Biochemist: Which surface does this nanobody cover on its target, a winged helix DNA-binding domain-containing protein from Halobacteria?

The target sequence is MDLPPDLTLIHQPTRLQIMGLLYRNRDVSYTRIRDLLDLTDGNLASHAESLEDAGYIETRQAWTQSGFETRYRITQSGVSTFQTYLQELRQFLDEVESE

The starting nanobody is QVQLVESGGALVQPGGSLRLSCAASGFTFSNYTMRWYRQAPGKEREWVAAIIPGSGTTTYEDSVKGRFTISRDDARNTVYLQMNSLKPEDTAVYYCAAKGRYTGGMPPERLGQYHWGQGTQVTVSS

Co-folded model of the target and the binder:
């Protein structure tokens, strides 16, 4: 499956999981993503940084009972690009299953 | 003291061009991702473009791709936004922002920290 270059950023196991989680939940804390996906801090931070560099997600600080926390939010660009990725994946599956 | 000062906002005609500048001080500019955002009246602030340190890789929001170019001059601690083929929908206050890159040992709560400028008004009138 040959993906357009902008979709190859999403077609990485960890980044796909992050995008999928944020696509469904819109805004999720750093800690929850890390724990749900069983990631190290460095792994999560690096992949999320790449997605943010591309404009697909953004970060912010929020107040909680225990202090500041980092939260991630999917952007409209991230939603649109992820939907295009899902369409490409669906097409690939159709092609494989028809042969 | 961290400061980001945008300049170059103006009134321009549709199809025109404009170059914004953002002068930075109070941090190690070469370690920071520089970003442009904009906020139109009654709308949320939205991301426009980013340029990462080192490689200088650039990324753009879809509606500005091919029309806007972000660049940086690390020697002058300045980031630029060249805006061509301007449209009325580009009318907004444009903000410069700086975000540090992740380094090992960085506390997770600092990953969401941005530094913001005061903004410069761009108006594209039909």
């Amino acid at each position: 499956m040959d993906l357009p270059p902008d979709l190859t950023l999403i077609h990485q196991p960890t980044r796909l999981q992050i995008m999928g989680l944020l696509y469904r939940n819109r805004d999720v804390s750093y800690t929850r993503i890390r724990d749900l996906l069983d990631l190290t801090d460095g792994n999560l931070a690096s992949h999320a940084e790449s997605l943010e560099d591309a404009g697909y997600i953004e970060t912010r600080q929020a107040w909680t009972q225990s202090g500041f926390e980092t939260r991630y939010r999917i952007t409209q660009s991230g939603v649109s690009t992820f939907q295009t990725y899902l369409q490409e994946l669906r097409q690939f599956l159709d092609e494989v299953e028809s042969e | 003291q961290v400061q980001l000062v945008e300049s170059g906002g103006a009134l321009v005609q549709p199809g025109g061009s404009l170059r914004l500048s953002c002068a930075a001080s109070g941090f190690t500019f070469s370690n920071y991702t520089m970003r442009w955002y904009r906020q139109a009246p009654g709308k949320e602030r939205e991301w426009v473009a980013a340029i990462i340190p080192g490689s200088g890789t650039t990324t753009y929001e879809d509606s500005v791709k091919g029309r806007f170019t972000i660049s940086r001059d690390d020697a002058r601690n300045t980031v630029y936004l060249q805006m061509n083929s301007l449209k009325p929908e580009d009318t907004a206050v444009y903000y410069c922002a700086a975000k540090g890159r992740y380094t090992g040992g960085m506390p997770p709560e600092r990953l969401g920290q941005y530094h913001w400028g005061q903004g410069t008004q761009v108006t594209v009138s039909s």

Structural biologist: It covers an acidic helix and the neighbouring strands, mostly with CDR3. The helix presents target Glu49, Glu52 and Asp53, while the strands offer hydrogen bonds to the binder's backbone. Numbering runs sequentially along each chain, without an antibody scheme. All the structures and effects we discuss are computed predictions, untested by experiment.

Biochemist: Does glutamine in place of binder Arg101 improve binding, or is it a liability?

Structural biologist: It's predicted to be a serious liability. This CDR3 arginine lies against target Glu49 and forms salt bridges with both Glu49 and Asp53. Neutral glutamine cannot supply that charge pairing, which may be why the mutant has no reliable bound pose.

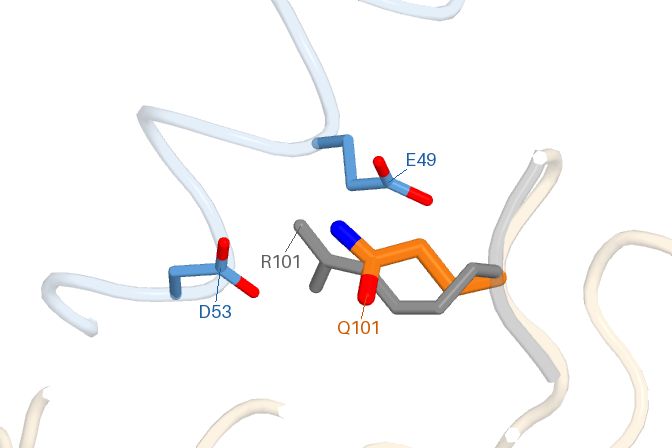
Glutamine (orange) in place of Arg101 (gray), laid onto the earlier pose, with target Glu49 and Asp53 in blue. Throughout, dashed lines are the polar contacts of just the one model drawn; the text counts only contacts that most of the models share.

Biochemist: How would aspartate in place of binder Thr59 change the interaction?

Structural biologist: It would be expected to weaken it greatly. This CDR2 threonine hydrogen-bonds to the backbone of target Asp53 and rests against Asp53 and Ala54. The mutant cannot be placed with confidence, plausibly because aspartate brings a negative charge beside another and lacks the hydroxyl donor.

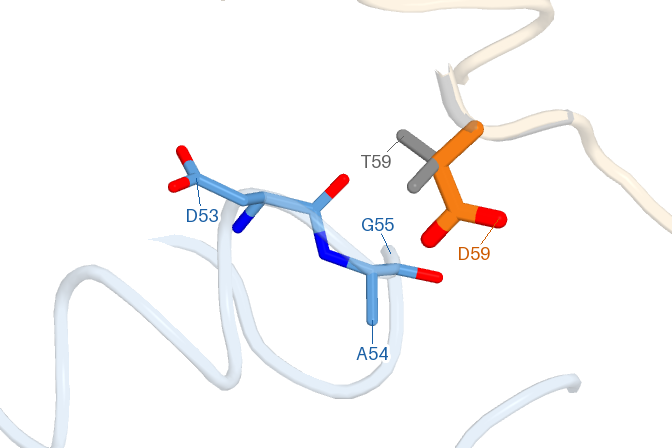
Aspartate in place of binder Thr59, laid onto the earlier pose beside target Asp53, Ala54 and Gly55.

Biochemist: Would asparagine in place of binder Tyr102 disrupt binding?

Structural biologist: Yes, predicted binding is badly disrupted. The CDR3 tyrosine covers Gly42 and Ala45 on the target helix, and its backbone bonds to target Glu49. Asparagine keeps that bond and the Ala45 contact but misses Gly42, while binder Leu111 comes away from target Tyr30 and Ala45.

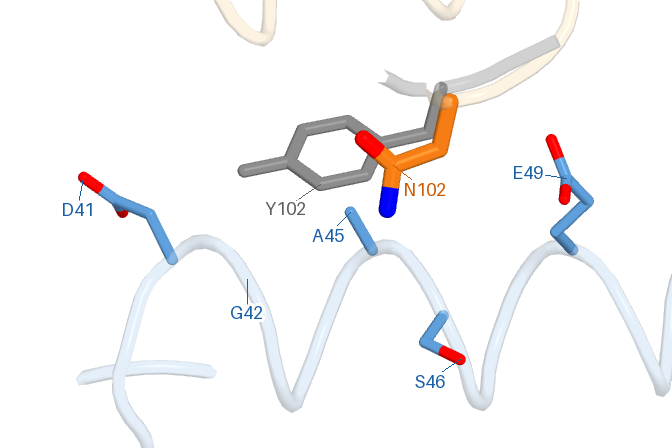
Asparagine in place of Tyr102, with target Gly42, Ala45 and Glu49.

Biochemist: What happens to binding with aspartate in place of that same Tyr102?

Structural biologist: It likely goes down sharply, and no dependable pose is predicted. I infer that the change both removes the ring covering target Gly42 and Ala45 and puts an unwelcome charge near Glu49.

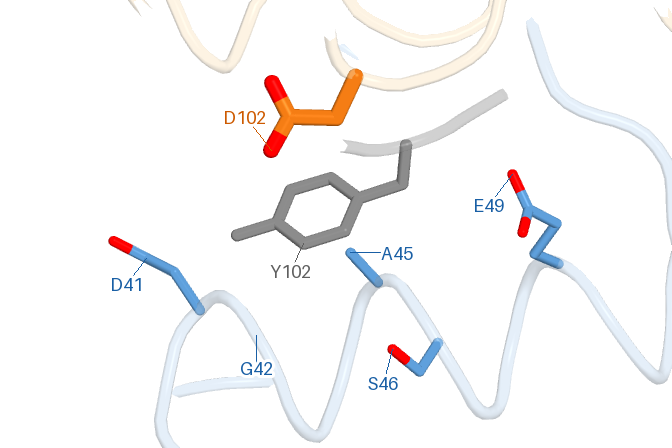
Aspartate in place of Tyr102, superimposed on the earlier pose near target Gly42, Ala45 and Glu49.

Biochemist: What is the impact on binding strength of tryptophan in place of binder Gly112?

Structural biologist: Computed binding strength decreases steeply. The backbone of this CDR3 glycine hydrogen-bonds to target Thr70. Tryptophan presses against target Gln61 and Thr70 but loses the bond. Binder Pro108 gains contact with target Asp41, yet Leu111 leaves target Tyr30 and Ala45, suggesting that the bulk displaces the loop.

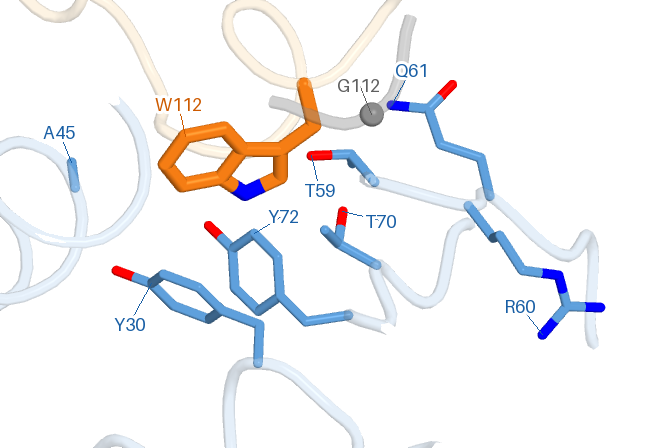
Tryptophan in place of Gly112, with target Tyr30, Ala45, Gln61 and Thr70.

Biochemist: Does leucine in place of binder Tyr102 tend to improve or spoil binding?

Structural biologist: It tends to spoil it severely in the predictions. Leucine retains the contact with target Ala45 and the backbone bond to Glu49, but not the Gly42 contact. Binder Leu111 again loses target Tyr30 and Ala45, and binder Gly112 loses its bond to Thr70. Being hydrophobic is apparently not enough here.

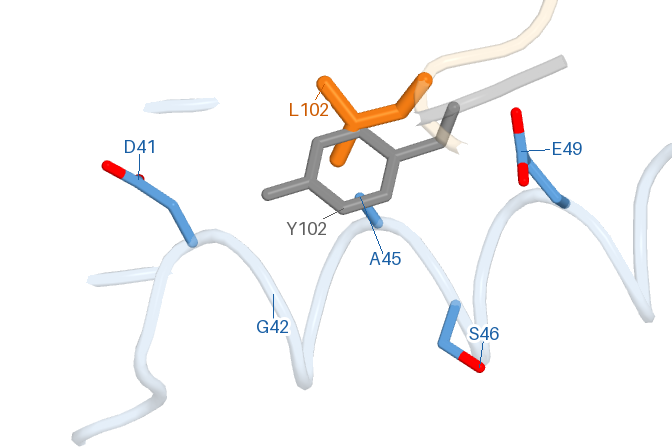
Leucine in place of Tyr102, with target Gly42, Ala45 and Glu49.

Biochemist: Is valine in place of binder Arg101 an improvement or a liability?

Structural biologist: A major predicted liability, leaving the pose uncertain. Like glutamine, valine cannot form salt bridges with target Glu49 and Asp53. Since polar and hydrophobic replacements both fare poorly, the long, positively charged side chain is probably what counts.

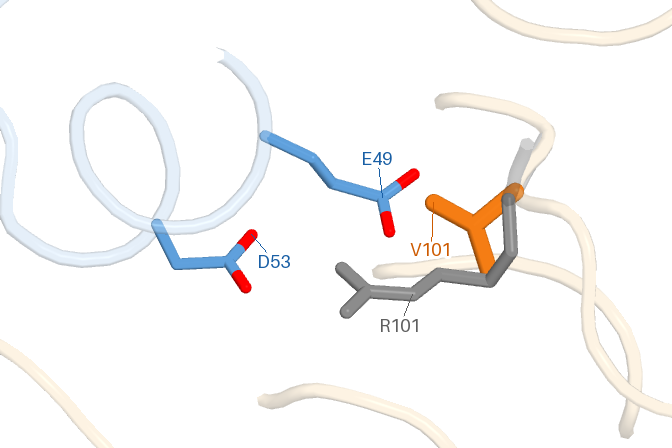
Valine in place of Arg101, laid onto the earlier pose beside target Glu49 and Asp53.

Biochemist: How would isoleucine in place of binder Tyr102 affect the interaction?

Structural biologist: It would weaken the modelled interaction, though less than the other replacements here. Isoleucine gives up target Gly42, touches Ala45 and Glu49, and keeps the backbone bond. Binder Leu111 and Gly112 suffer the same losses as with leucine, while binder Lys99 gains contact with target Thr59. The added packing may soften the loss of the ring.

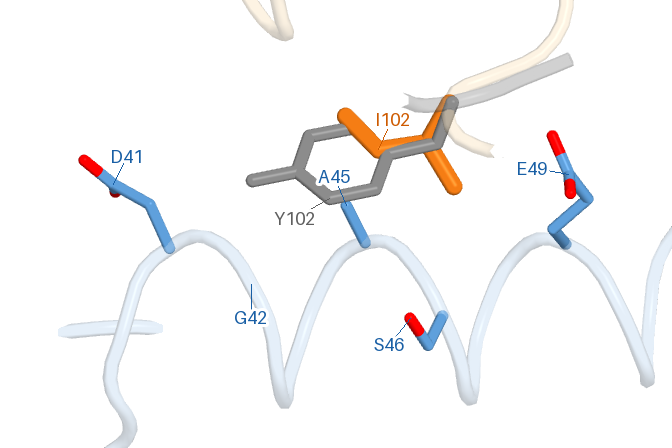
Isoleucine in place of Tyr102, with target Gly42, Ala45 and Glu49.

Biochemist: Would glycine in place of binder Arg110 disrupt binding?

Structural biologist: Yes, a large disruption is predicted. This CDR3 arginine only grazes target Gln61 and Thr70, and glycine makes no consistent contact, so the contacts don't explain so large an effect. Glycine might make the loop too flexible.

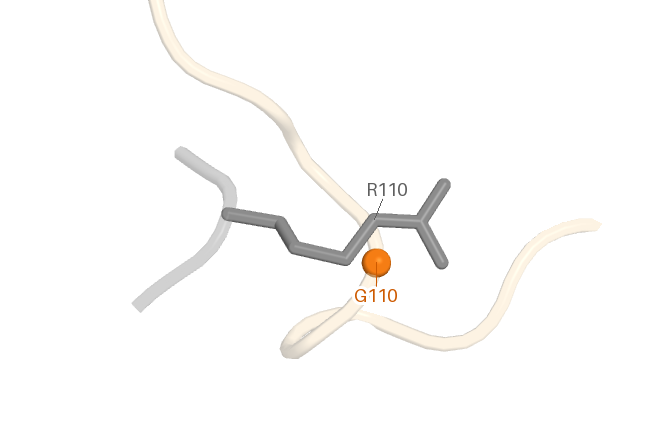
Glycine in place of Arg110, with the old binder laid onto the new pose and no target residue near enough to draw.

Biochemist: What happens with threonine in place of binder Tyr114?

Structural biologist: Predicted binding goes down a long way. The CDR3 tyrosine hydrogen-bonds to target Glu52, whereas the shorter threonine merely brushes target Thr59 and Gln61. Binder Pro108 and Gly112 lose their backbone bonds to target Thr70, and Leu111 loses target Ala45. New packing by binder Arg35, Lys99 and Pro108 evidently does not compensate.

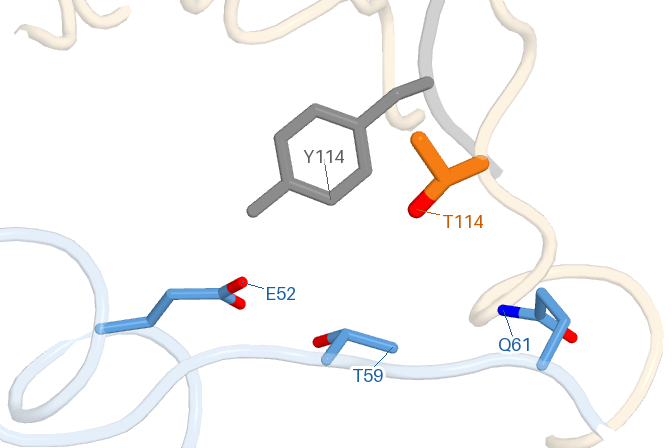
Threonine in place of Tyr114, with target Glu52, Thr59 and Gln61.

Biochemist: Tell me the impact of arginine in place of binder Gly112.

Structural biologist: Expected binding strength decreases greatly, and no convincing pose emerges. As with tryptophan, a large side chain probably crowds the spot where the backbone approaches target Thr70. The starting sequence remains the working design.

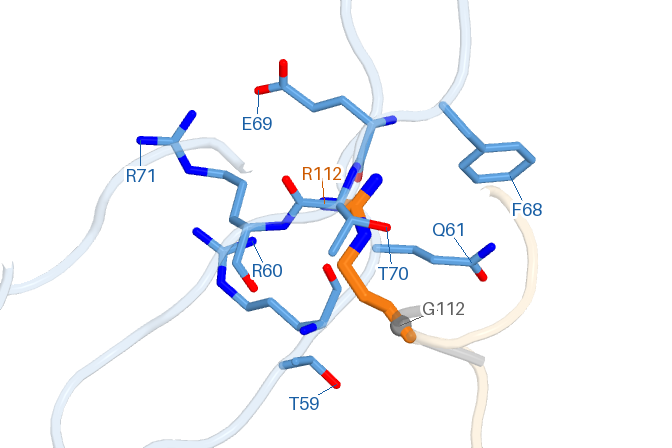
Arginine in place of Gly112, superimposed on the earlier pose near target Thr59, Gln61 and Thr70.

Biochemist: Does tyrosine in place of binder Glu109 tend to help or spoil binding?

Structural biologist: It tends to improve predicted binding, and this mutant becomes the working design. The CDR3 position keeps its backbone bonds to target Gln61 and Thr70 and its contact with Phe68, and now reaches Glu69 too. Binder Tyr102 picks up target Asp41, and Gly112 gains a backbone-to-backbone bond with target Gln61. A neutral ring plausibly suits a phenylalanine and a glutamate better than another acid does.

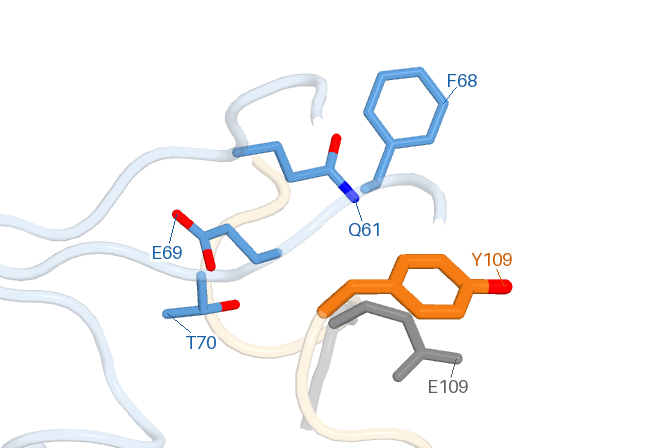
Tyrosine in place of Glu109, with target Gln61, Phe68, Glu69 and Thr70.

Biochemist: On that background, does leucine in place of binder Gly112 improve binding, or is it a liability?

Structural biologist: It's a heavy liability in the predictions, with no trustworthy pose. Glycine's backbone now bonds to both target Gln61 and Thr70. Aromatic, charged and aliphatic replacements all do badly, which suggests there is little room for a side chain.

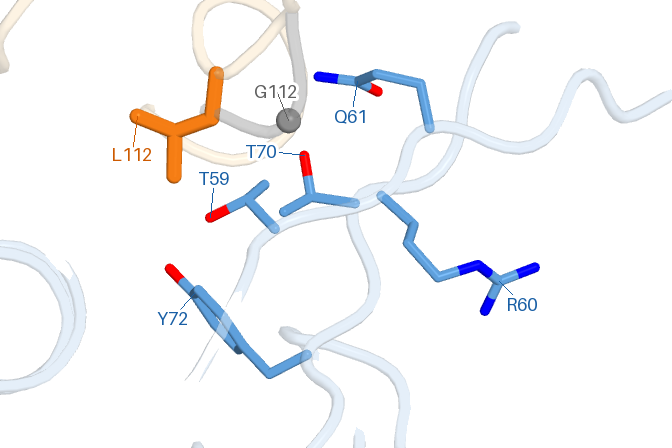
Leucine in place of Gly112, with target Thr59, Gln61 and Thr70.

Biochemist: How would glutamine in place of binder Thr59 change the interaction?

Structural biologist: It would weaken it substantially, as modelled. Glutamine still lies against target Asp53 and Ala54 but loses the bond to the Asp53 backbone. Binder Leu111 also loses its bond to target Thr59 and its contact with Thr70, and Gly112 its bond to target Gln61. Taken with the aspartate result, this points to a need for threonine's closely held hydroxyl.

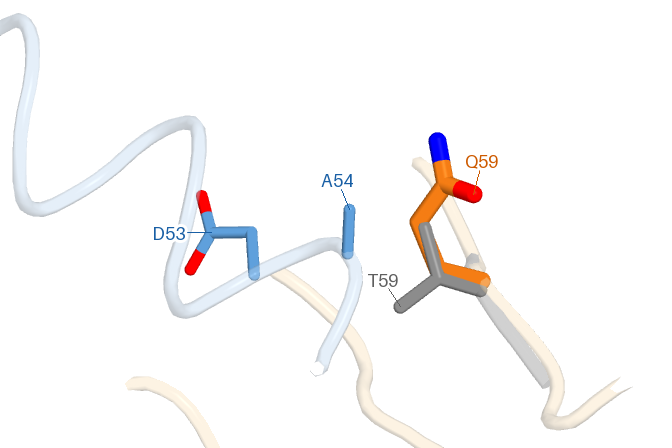
Glutamine in place of binder Thr59, with target Asp53 and Ala54.

Biochemist: What happens to binding with lysine in place of binder Tyr114?

Structural biologist: It is predicted to go up, and lysine joins Tyr109 in the working design. Where tyrosine hydrogen-bonds to target Glu52, lysine forms salt bridges with Glu52 and Glu58 and bonds to the backbone and side chain of target Thr59. Binder Arg35 and Tyr37 also engage Glu58. In exchange, binder Tyr102 loses target Asp41, Tyr109 loses target Glu69, and Leu111 loses its bond to target Thr59. Reach and positive charge, both missing in threonine, seem to suit this acidic patch.

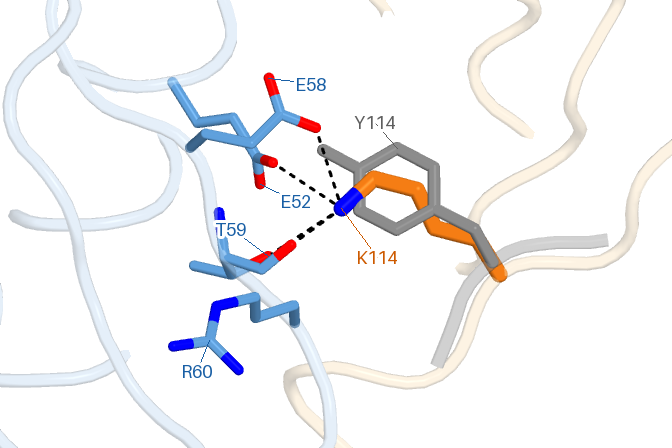
Lysine in place of Tyr114, with target Glu52, Glu58 and Thr59.

Biochemist: Would isoleucine in place of binder Gln113 disrupt binding?

Structural biologist: Yes, computed binding falls far below that of the working design. This CDR3 glutamine rests against target Gln61, and the mutant has no well-defined pose. A branched, nonpolar residue may suit neither that polar neighbour nor the loop's shape, though this is conjecture.

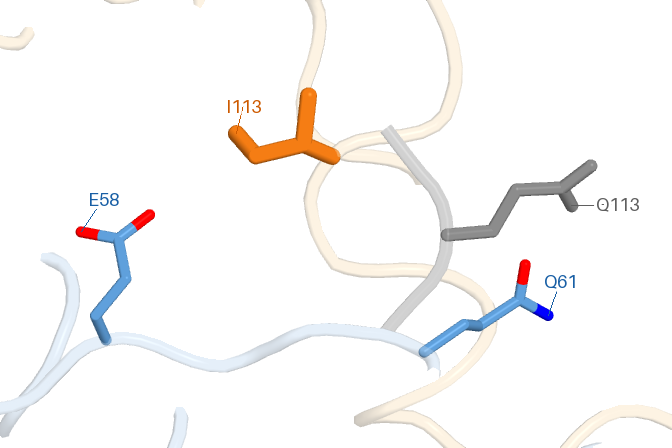
Isoleucine in place of Gln113, laid onto the earlier pose near target Glu58 and Gln61.

Biochemist: And what happens with asparagine in place of binder Ile52?

Structural biologist: Binding is expected to go down, so isoleucine stays. From CDR2 it sits against target Asp53, which asparagine hardly touches. Close packing seems more useful here than polarity, even beside a charged residue.

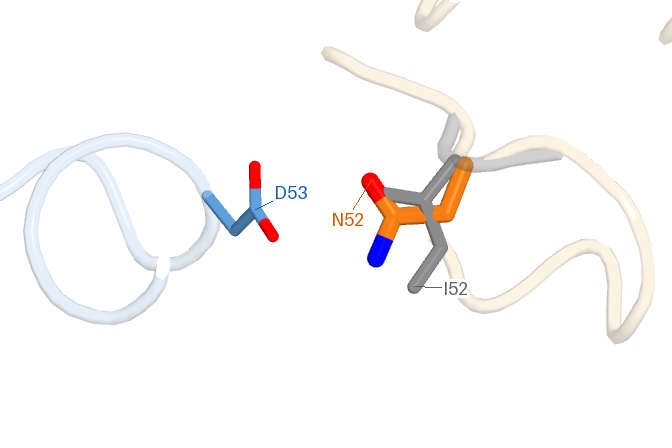
Asparagine in place of Ile52, with target Asp53.

Biochemist: What is the impact of glutamate in place of binder Gly100?

Structural biologist: Predicted binding strength increases, and the change is kept. At this CDR3 position, glycine and glutamate both make only marginal contact with target Glu49, so the contacts don't account for the gain.

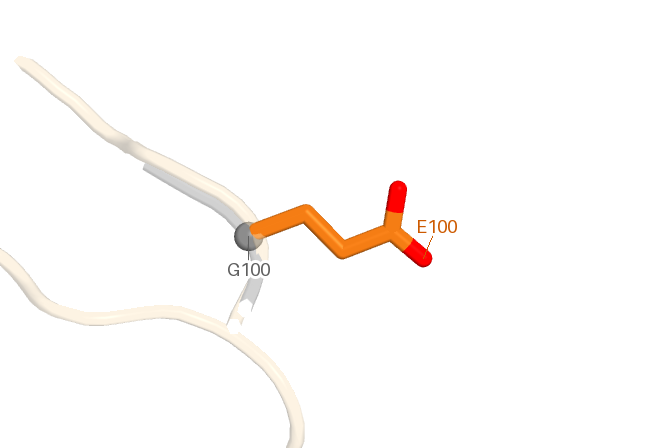
Glutamate in place of Gly100, with no target residue close enough to draw.

Biochemist: Which design comes out best overall?

Structural biologist: The one with glutamate in place of Gly100, tyrosine in place of Glu109 and lysine in place of Tyr114. Its predicted binding is far better than that of the start. The interface is confidently modelled and includes a salt bridge from framework Glu44 to target Arg73, as well as the bond from binder Leu111 to target Thr59 once more.

Its sequence is QVQLVESGGALVQPGGSLRLSCAASGFTFSNYTMRWYRQAPGKEREWVAAIIPGSGTTTYEDSVKGRFTISRDDARNTVYLQMNSLKPEDTAVYYCAAKERYTGGMPPYRLGQKHWGQGTQVTVSS

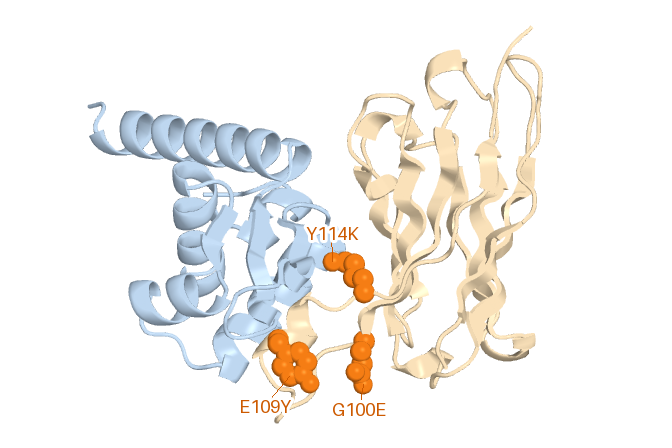
The whole final complex, with the target pale blue, the binder pale orange, and binder Glu100, Tyr109 and Lys114 as orange spheres.

Biochemist: So what does this target want from a binder?

Structural biologist: The predictions favor positive side chains that reach its acids: binder Arg101 for target Glu49 and Asp53, Lys99 and Lys114 for Glu52, and Lys114 and Arg35 for Glu58. They favor aromatic rings at binder position 102, over target Gly42 and Ala45, and at 109, against Phe68. Near target Asp53, they prefer the hydroxyl of binder Thr59 and the nonpolar bulk of Ile52, with framework Trp47 covering target Ala54 and Gly55.

Along the strands, they favor a CDR3 backbone close enough to bond with target Thr59, Gln61 and Thr70, with glycine at binder position 112 and Pro108 and Leu111 against target Tyr30. Binder Arg110, Gln113 and Glu100 are also preferred, for less clear reasons. They argue against removing the charge at binder position 101, giving up the ring at 102, putting acids at 59 or 102, shortening 114 to threonine, or adding bulk at 112.